Client: Which surface of the target, the acyl-coenzyme A thioesterase THEM4, does this minibinder cover?

Target: MSEPAFQDQYPDDYAHCYGCGRLHAEGHHLKSYWDGEETVCRYTPDPKYTGGFPGFLYGGMIASLIDCHGAGTAAAAKARQDGKPISRFVTASLKVDYLAPTPINTELEIRGKVVEIKGRKVIVDLVVFAAGTTCATGTVVMVQLKEQN

Starting binder: SAPEALARYLENNRHKSLSDHLEMFVAIEDAYEAQIAALGGSEAAEELEEELEEMEDVFDDFVLSVRGN

Backbone model:
């Protein structure tokens, strides 16, 4: 039995992200899931998203994957801790370290691990794999938004 | 008041990152929660809970002012 992706559980007023919003007509619609104690998103970018060299992925795409999967991980982890529906989070800080070139036409595996949950703060460490190679790492500091209304 | 002081502090320190402000606010929450727990279900604890809720509202407004809404 499959669980819904974290991003499919976002409130409608917060589901418009270019990277992962289910309601964004032009977006990538990234989907993130639990995999044991870690989280995972698998995504094969359209080959048109090249960087400066042909055949390699645009580095900003990698940063956006880290941001989106990190945000989803934070939302899912906080929801699980609190026993509540997934809520809105925004990124306070995004750090990306590039370790190896990421080829195009390759399924990427982005994994997240929660480092800390403290009140409305969630810190997630992320790793991007392409064909068994670690291509990038990242850290996001995520801020939970209070319910508005 | 503490909520007013927080609002003034955040406005006067917009040059600091959202991460820095978040770290500070988490420390404030910790201090409030520890004091509330030490006071048990007393009237003083209830007053601190109400004050903390106001502080949370101030901080949430600030976050939205940085990341939009």
């Amino acid at each position: 039995m499959s669980e819904p992706a974290f991003q499919d559980q976002y409130p409608d007023d917060y589901a418009h992200c270019y990277g992962c919003g289910r309601l964004h007509a032009e977006g990538h619609h990234l989907k993130s899931y639990w995999d044991g104690e870690e989280t995972v998103c698998r995504y094969t970018p359209d080959p048109k998203y090249t960087g400066g060299f042909p055949g390699f992925l645009y580095g900003g795409m990698i940063a956006s994957l880290i941001d989106c999967h990190g945000a989803g991980t934070a939302a899912a982890a906080k929801a699980r801790q609190d026993g509540k529906p997934i809520s809105r989070f925004v990124t306070a800080s995004l750090k990306v370290d590039y370790l190896a070139p990421t080829p195009i036409n390759t399924e990427l595996e982005i994994r997240g691990k929660v480092v800390e949950i403290k009140g409305r703060k969630v810190i997630v460490d992320l790793v991007v794999f392409a064909a068994g190679t670690t291509c990038a790492t990242g850290t996001v500091v995520m801020v939970q938004l209070k319910e508005q209304n | 008041s503490a909520p007013e002081a927080l609002a003034r502090y955040l406005e006067n320190n917009r040059h600091k990152s959202l991460s820095d402000h978040l770290e500070m606010f988490v420390a404030i929450e910790d201090a409030y929660e520890a004091q509330i727990a030490a006071l048990g279900g007393s009237e003083a604890a209830e007053e601190l809970e109400e004050e903390l809720e106001e502080m949370e509202d101030v901080f949430d407004d600030f976050v939205l002012s940085v990341r939009g809404n």

Consultant: Its second and third helices cover strands bearing the target's Val90, Ala92 and Val143, along with nearby Leu145 and the basic Lys118, Arg120, Lys121 and Lys146. Every residue we discuss numbered up to 69 is the binder's; higher numbers are the target's. All structures and binding effects are computed, not measured, and may be mistaken.

Client: The starting binder is our baseline until a mutant beats it. Leu22 lies against Arg120, Lys121 and Val143, Asp60 pairs with Arg120 and hydrogen-bonds to Lys146's backbone, and Val63 meets Val143 and Leu145. Is Leu22Phe/Asp60Ala/Val63Ala a predicted improvement?

Consultant: No, a large predicted regression. No reliable bound arrangement emerges. The alanines remove charge and hydrophobic surface while phenylalanine adds bulk, and any of these could be responsible.

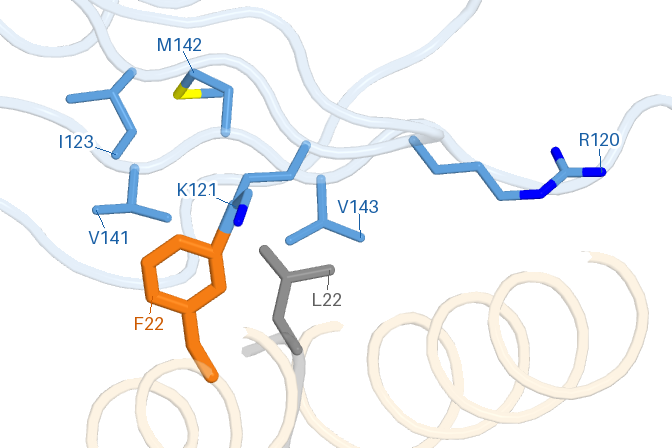
Leu22Phe near target Arg120, Lys121 and Val143, with the old side chain gray, the new one orange and target residues blue. Only one of the repeated predictions is pictured each time, with dashes for its possible hydrogen bonds; the text counts only contacts that most of the models share.

Client: In helix 2, Leu18 rests on Ala92 and Val143, and Glu29 grazes Gly119 and Arg120. Which direction does predicted binding move with Leu18Thr/Glu29Arg?

Consultant: Sharply downward, leaving the binder's placement uncertain. Threonine offers less hydrophobic surface, and arginine may repel Arg120.

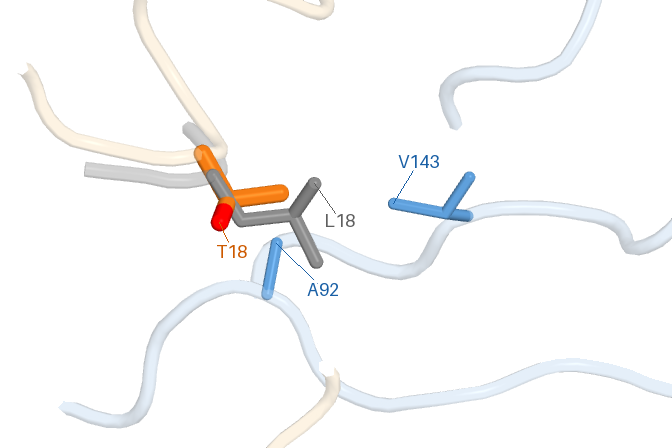
Leu18Thr beside target Ala92 and Val143.

Client: Leu64 in helix 3 contacts Leu145. Arg67, in the tail, touches Val90 and hydrogen-bonds to Thr91's backbone. Say whether Leu64Ala/Arg67Trp raises predicted binding.

Consultant: It doesn't; it lowers it greatly, with no dependable complex. Alanine probably cannot reach Leu145, and tryptophan may fit poorly against the strand.

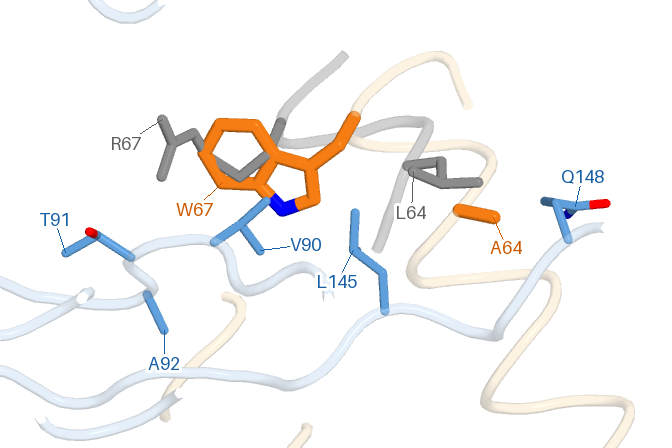
Leu64Ala/Arg67Trp near target Val90, Thr91 and Leu145.

Client: Val26 sits one turn from Leu22, against Lys118 and Lys121. Does Leu22Val/Val26Tyr make this a weaker binder?

Consultant: Yes, much weaker in prediction, and where it sits is unclear. Shortening one side chain while enlarging its neighbour may spoil the helix's fit.

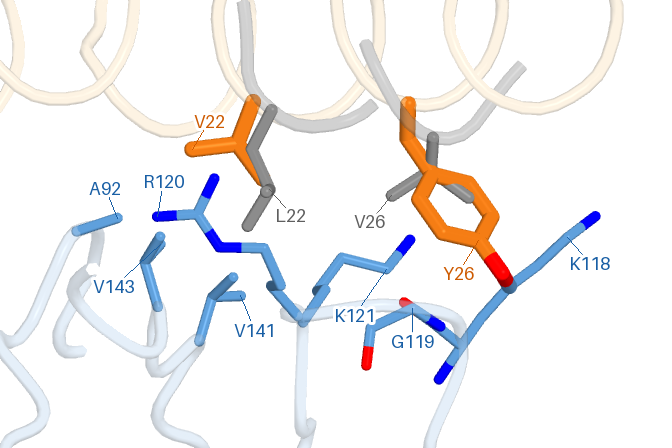
Leu22Val/Val26Tyr among target Lys118, Arg120, Lys121 and Val143.

Client: Ser19 brushes Ala92, Ser93 and Val141, and Asp57 pairs with Lys146. What happens to binding in Ser19Val/Leu22Tyr/Asp57Gln?

Consultant: It is predicted to fall steeply. With no trustworthy structure, I can only suggest that tyrosine crowds Leu22's site or that losing the acid hurts.

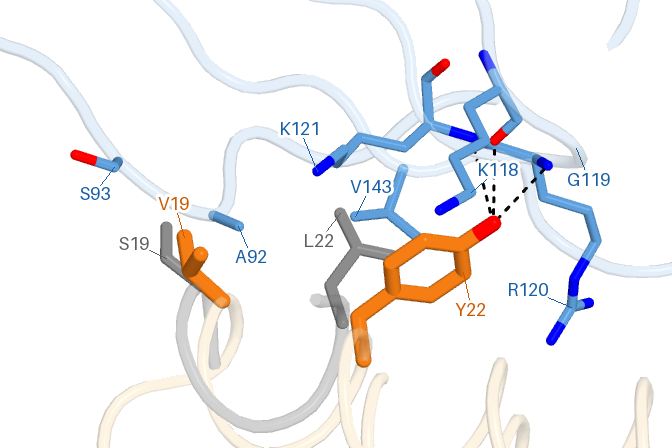
Ser19Val/Leu22Tyr near target Ala92, Ser93 and Val143.

Client: Back to Leu18 on Ala92 and Val143, Val26 against the lysines, and Glu29 near Arg120. Is Leu18Ile/Val26Gln/Glu29Leu an improvement?

Consultant: No, a predicted regression. Ile18 keeps only Ala92, Gln26 hydrogen-bonds to Arg120's backbone, and Leu29 skims Arg120. Glu56 gains a salt bridge to Arg120, but Asp30 loses Lys118 and Val63 loses Val143. The new polar contacts apparently fail to compensate.

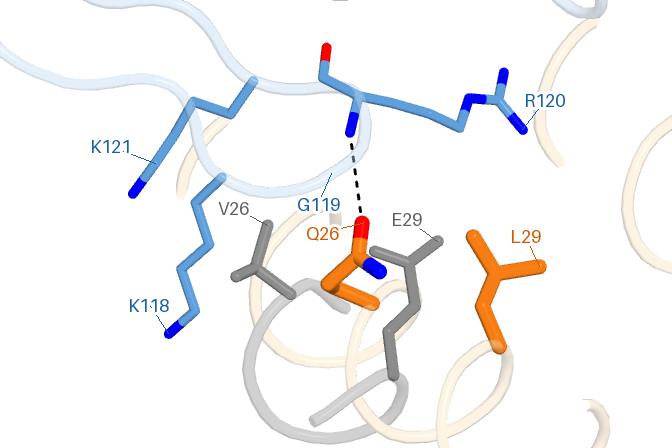
Val26Gln/Glu29Leu beside target Lys118, Arg120 and Lys121.

Client: Ser19 lightly meets the strands, Ala27 has no lasting target contact, and Glu53 grazes Lys146. Which way does predicted binding move with Ser19Ala/Ala27Asp/Glu53Arg?

Consultant: Upward, making this the baseline. Asp27 forms a salt bridge with Lys118, Ala19 stays lightly against Ala92 and Ser93, and Arg53 holds no steady contact. Glu56 replaces Asp57 as Lys146's partner. The added charge pair is a plausible cause, though it isn't isolated.

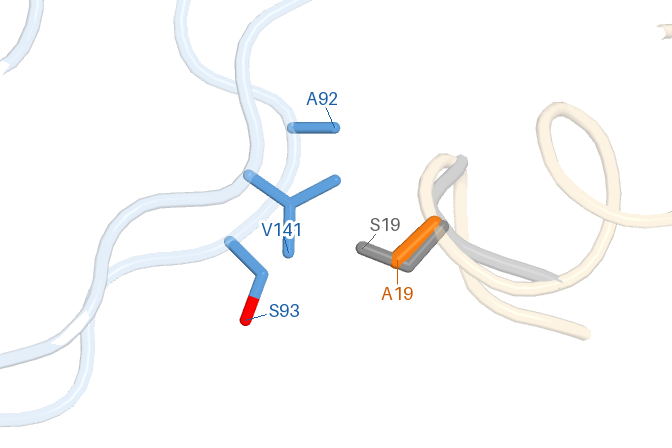
Ser19Ala near target Ala92, Ser93 and Val141.

Client: Leu18 now rests on Ala92, and Asp27 pairs with Lys118. Say whether Leu18Ile/Asp27Ser raises predicted binding.

Consultant: It doesn't; it lowers it. Ile18 still meets Ala92, but Ser27 lets go of Lys118. That suggests the acid matters, although isoleucine's branching could also cost something.

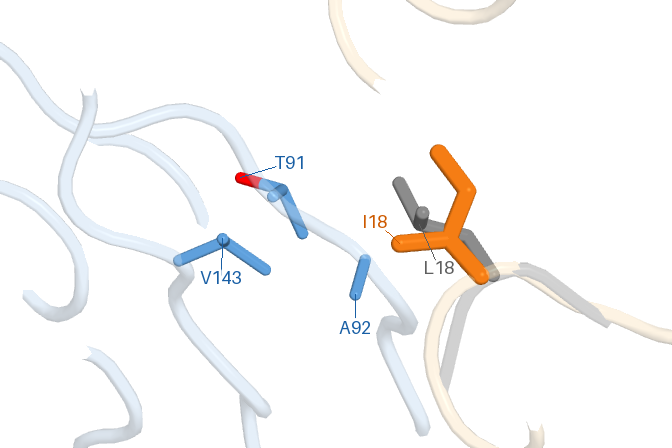
Leu18Ile near target Thr91, Ala92 and Val143.

Client: Leu18 covers Ala92, Leu22 reaches Val143, and Glu56 pairs with Lys146. Does Leu18Met/Leu22Met/Glu56Leu weaken the binder?

Consultant: Yes, it is predicted to be far weaker, without a credible binding position. Flexible methionines may fit less snugly, and leucine cannot form a salt bridge.

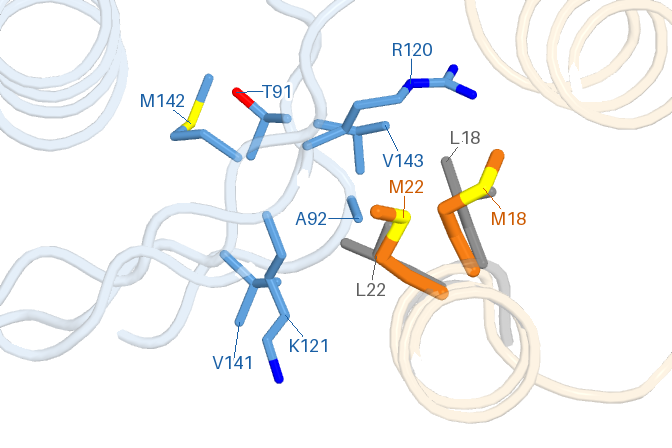
Leu18Met/Leu22Met near target Ala92, Lys121 and Val143.

Client: With Leu22 against Arg120, Lys121 and Val143, and Asp27 bridging to Lys118, what happens in Leu22Phe/Asp27Glu?

Consultant: Predicted binding drops heavily, and the complex is poorly defined. Since glutamate preserves the charge, I suspect the aromatic ring, although its longer reach may matter too.

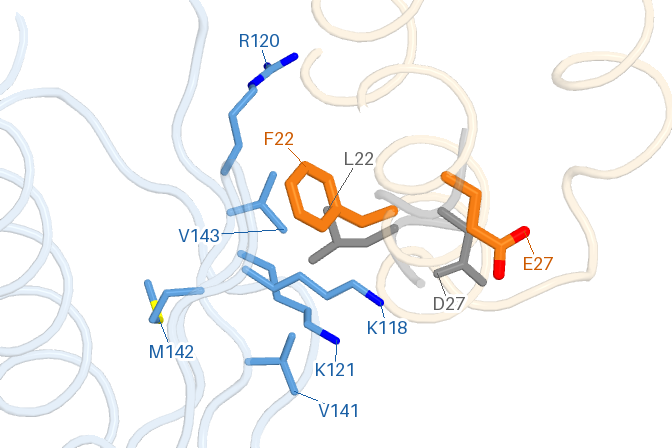
Leu22Phe/Asp27Glu near target Lys118, Lys121 and Val143.

Client: Ala19 skims Ala92 and Ser93, Phe25 lies along Arg120, and Glu29 now pairs with that arginine. Does Ala19Lys/Phe25His/Glu29Asp improve things?

Consultant: No, it is a predicted step back. Lys19 reaches Ser93 and Val141, but His25 only grazes Arg120 and Asp29 loses it. Asp27's salt bridge also disappears, and Lys146 switches to Asp57. The smaller ring and shorter acid probably hold Arg120 less well.

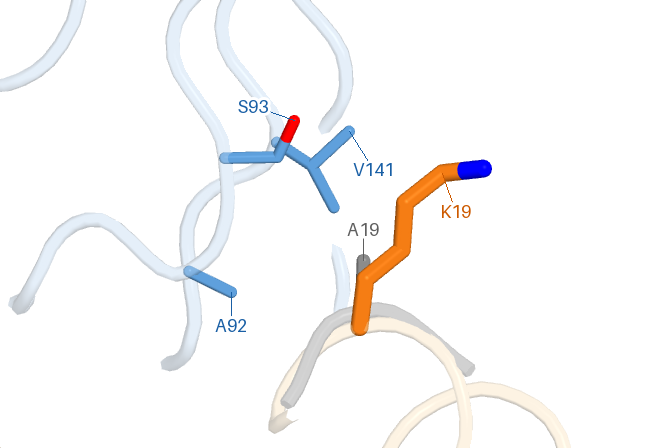
Ala19Lys beside target Ala92, Ser93 and Val141.

Client: In the tail, Arg67 touches Val90 and bonds to Thr91's backbone, while Gly68 has no regular partner. Where does predicted binding go with Arg67Asn/Gly68Pro?

Consultant: Upward, and this becomes the baseline. Asn67 preserves arginine's contacts, Pro68's backbone hydrogen-bonds to Arg88, and Asp60 gains contact with Leu145. Proline may stiffen the tail, and removing a positive charge may suit this basic surface.

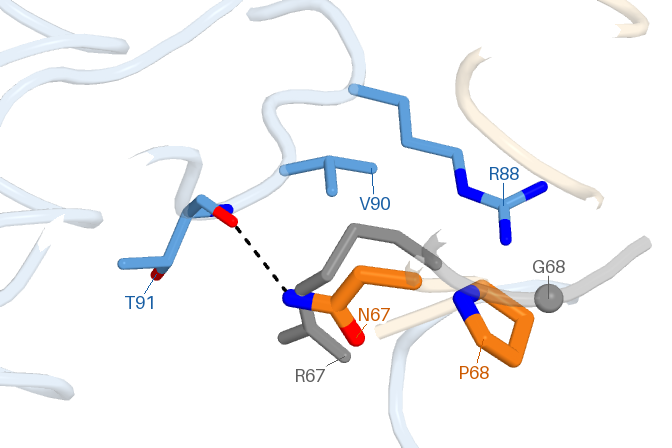
Arg67Asn/Gly68Pro near target Arg88, Val90 and Thr91.

Client: Asp27 pairs with Lys118, while Glu56 now leans on Lys146 and hydrogen-bonds to Gln148. Say whether Asp27Met/Glu56Met raises binding.

Consultant: It doesn't; predicted binding falls a long way. Met27 finds no partner and Met56 merely brushes Arg120. Glu29's salt bridge goes too, though Asp57 regains Lys146. Neutral side chains seem poor replacements for acids here.

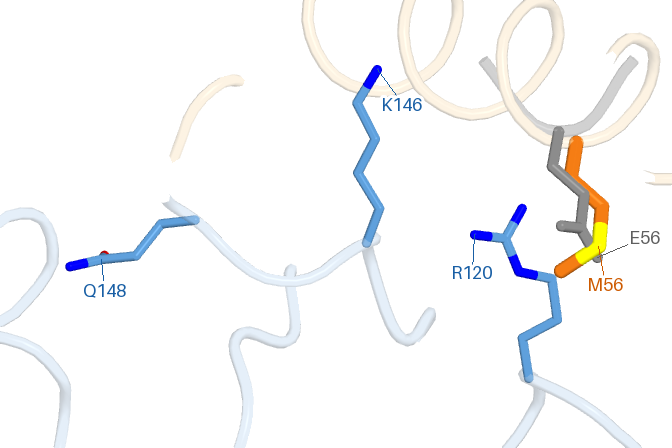
Glu56Met near target Arg120, Lys146 and Gln148.

Client: Asp30 only grazes Lys118, Glu56 meets Lys146 and Gln148, and Asp61 has no steady target contact. Does Asp30Glu/Glu56Asp/Asp61Arg weaken the binder?

Consultant: No, it is predicted to be stronger and becomes the baseline. Glu30 pairs with Lys118, and Asp56 pairs with Arg120 while staying against Lys146. Each acid's length may suit its partner better. Arg61 stays unengaged, so contacts don't explain any part it plays.

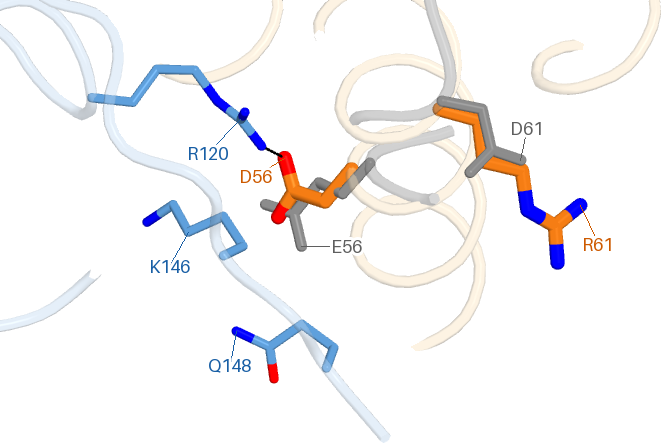
Glu56Asp/Asp61Arg with target Arg120, Lys146 and Gln148.

Client: Asp56 pairs with Arg120, and Asn67 bonds to Thr91's backbone. What happens with the reversions Asp56Glu/Asn67Arg?

Consultant: Binding is expected to drop sharply. Glu56 only skims Arg120 and Lys146, while Arg67 keeps the backbone bond and touches Val90. The lost salt bridge may contribute, but earlier baselines carry both residues, so contacts don't fully explain so large a fall.

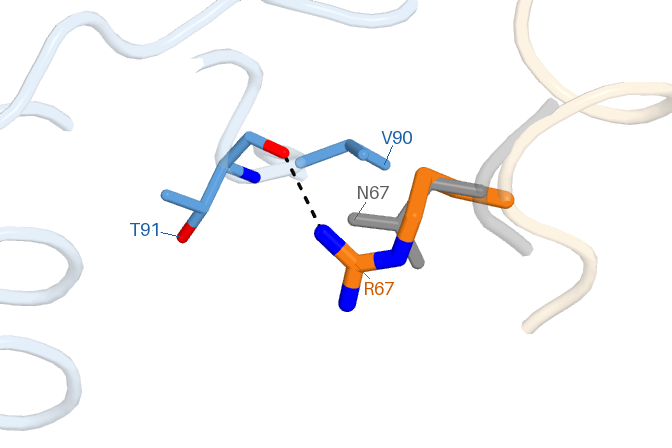
Asn67Arg beside target Val90 and Thr91.

Client: Leu22 lies against Arg120, Lys121 and Val143, Glu30 pairs with Lys118, and Leu64 meets Leu145. Is Leu22Glu/Glu30Pro/Leu64Ile an improvement?

Consultant: No, a major predicted regression. The binder shifts: Ile64 keeps Leu145, but Glu22 and Pro30 are disengaged, and Asp27 and Glu29 lose their salt bridges. Charge probably suits Leu22's hydrophobic site badly, and proline may distort helix 2.

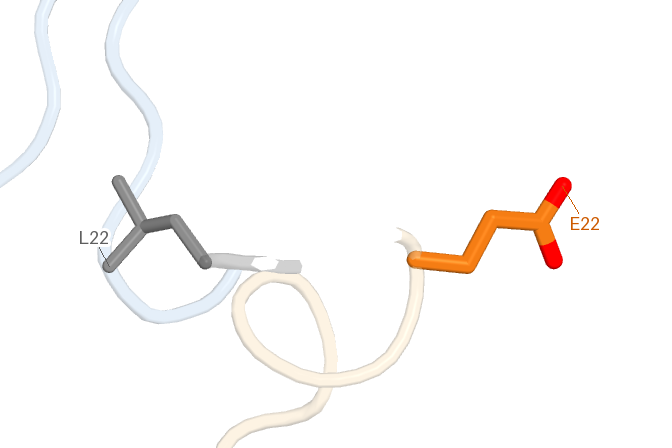
Leu22Glu, with the old binder overlaid on the new pose and no target residue close enough to draw.

Client: Asp56 engages Arg120 and Lys146, and Pro68's backbone bonds to Arg88. Which direction does predicted binding take with Asp56Trp/Pro68Tyr?

Consultant: Steeply downward. Trp56 lies against Arg120 and Lys146, with a backbone hydrogen bond to Arg120, but cannot form a salt bridge. Tyr68 loses Arg88 and just brushes Val90. Despite new contacts from Asp57 and Asn69, Glu29 and Asp60 give up interactions. Aromatic bulk apparently cannot replace these polar links.

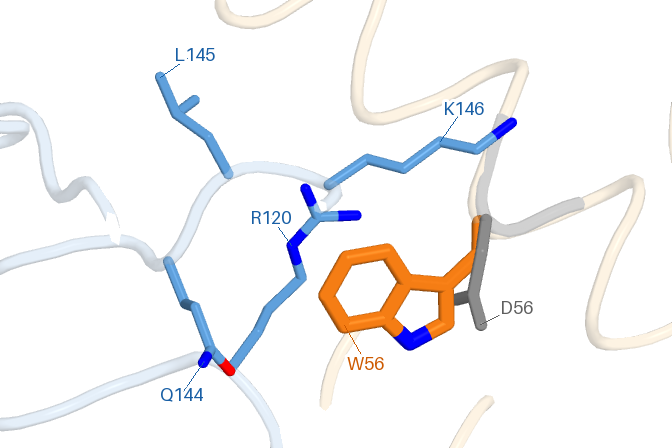
Asp56Trp near target Arg120, Leu145 and Lys146.

Client: Glu30 pairs with Lys118, and Leu64 rests on Leu145. Say whether Glu30Gln/Leu64Phe raises predicted binding.

Consultant: It doesn't; it lowers it substantially. Gln30 still touches Lys118 without the charge pairing, and Phe64 loses Leu145. Either loss could account for it.

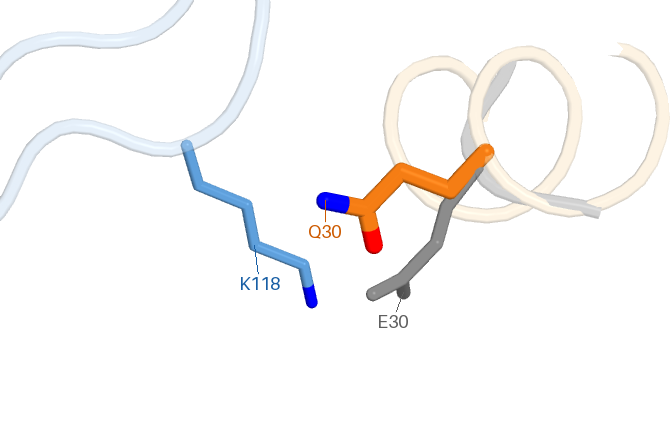
Glu30Gln beside target Lys118.

Client: Leu64 meets Leu145, and Asn67 bonds to Thr91's backbone. Does Leu64Phe/Asn67Tyr make a weaker binder?

Consultant: Yes, far weaker by prediction. Phe64 does reach Leu145 here, and Tyr67 covers Val90 and Thr91, keeping the bond. Yet Glu29 loses Arg120, and Asp60 loses Leu145 and Glu147's backbone. The rings may gain local contact at the expense of the wider fit.

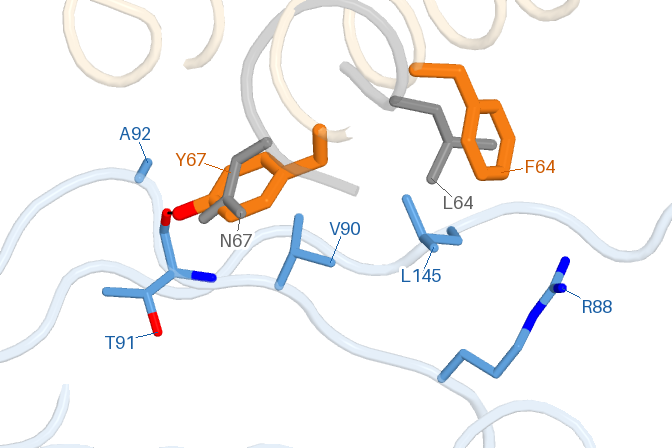
Leu64Phe/Asn67Tyr near target Val90, Thr91 and Leu145.

Client: Which design comes out best overall?

Consultant: The baseline carrying Ser19Ala/Ala27Asp/Asp30Glu/Glu53Arg/Glu56Asp/Asp61Arg/Arg67Asn/Gly68Pro. It is predicted to bind far better than the start, with a confidently modelled interface.

Final binder: SAPEALARYLENNRHKSLADHLEMFVDIEEAYEAQIAALGGSEAAEELEEELREMDDVFDRFVLSVNPN

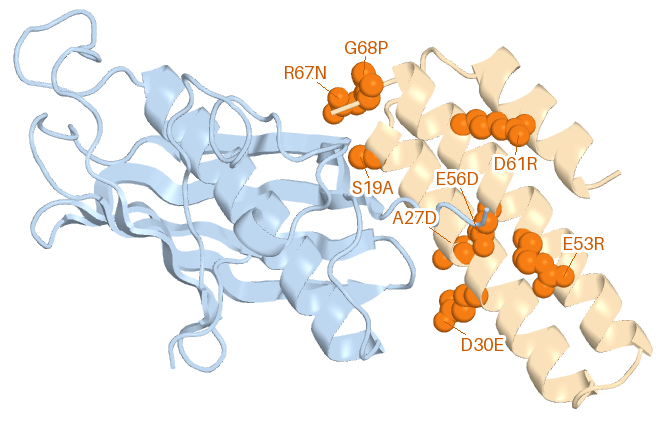
The final complex, with the target pale blue, the binder pale orange and side chains that differ from the start as orange spheres.

Client: So what does this target want from a binder?

Consultant: The predictions favor an aliphatic centre bordered by acids. Keep Leu18 on Ala92, Leu22 against Val143 and Lys121, Val63 across Val90, Val143 and Leu145, and Leu64 on Leu145. Phe25 and Phe59 lie along Arg120, and Val26 against Lys118.

Around that centre, they favor Asp27 and Glu30 for Lys118, and Glu29, Asp56 and Asp60 for Arg120, with Asp60 also bonding to the backbone of Lys146 and Glu147. Acid length seems to matter as well as charge. In the tail, they favor Asn67 and Pro68, which hydrogen-bond to Thr91 and Arg88.

Substitutions always come in groups here, so individual roles remain inferences. Still, the predictions argue against replacing Leu18, Leu22 or Leu64, neutralizing the acids that pair with Lys118 and Arg120, putting proline within helix 2, or adding aromatic bulk to the centre or tail.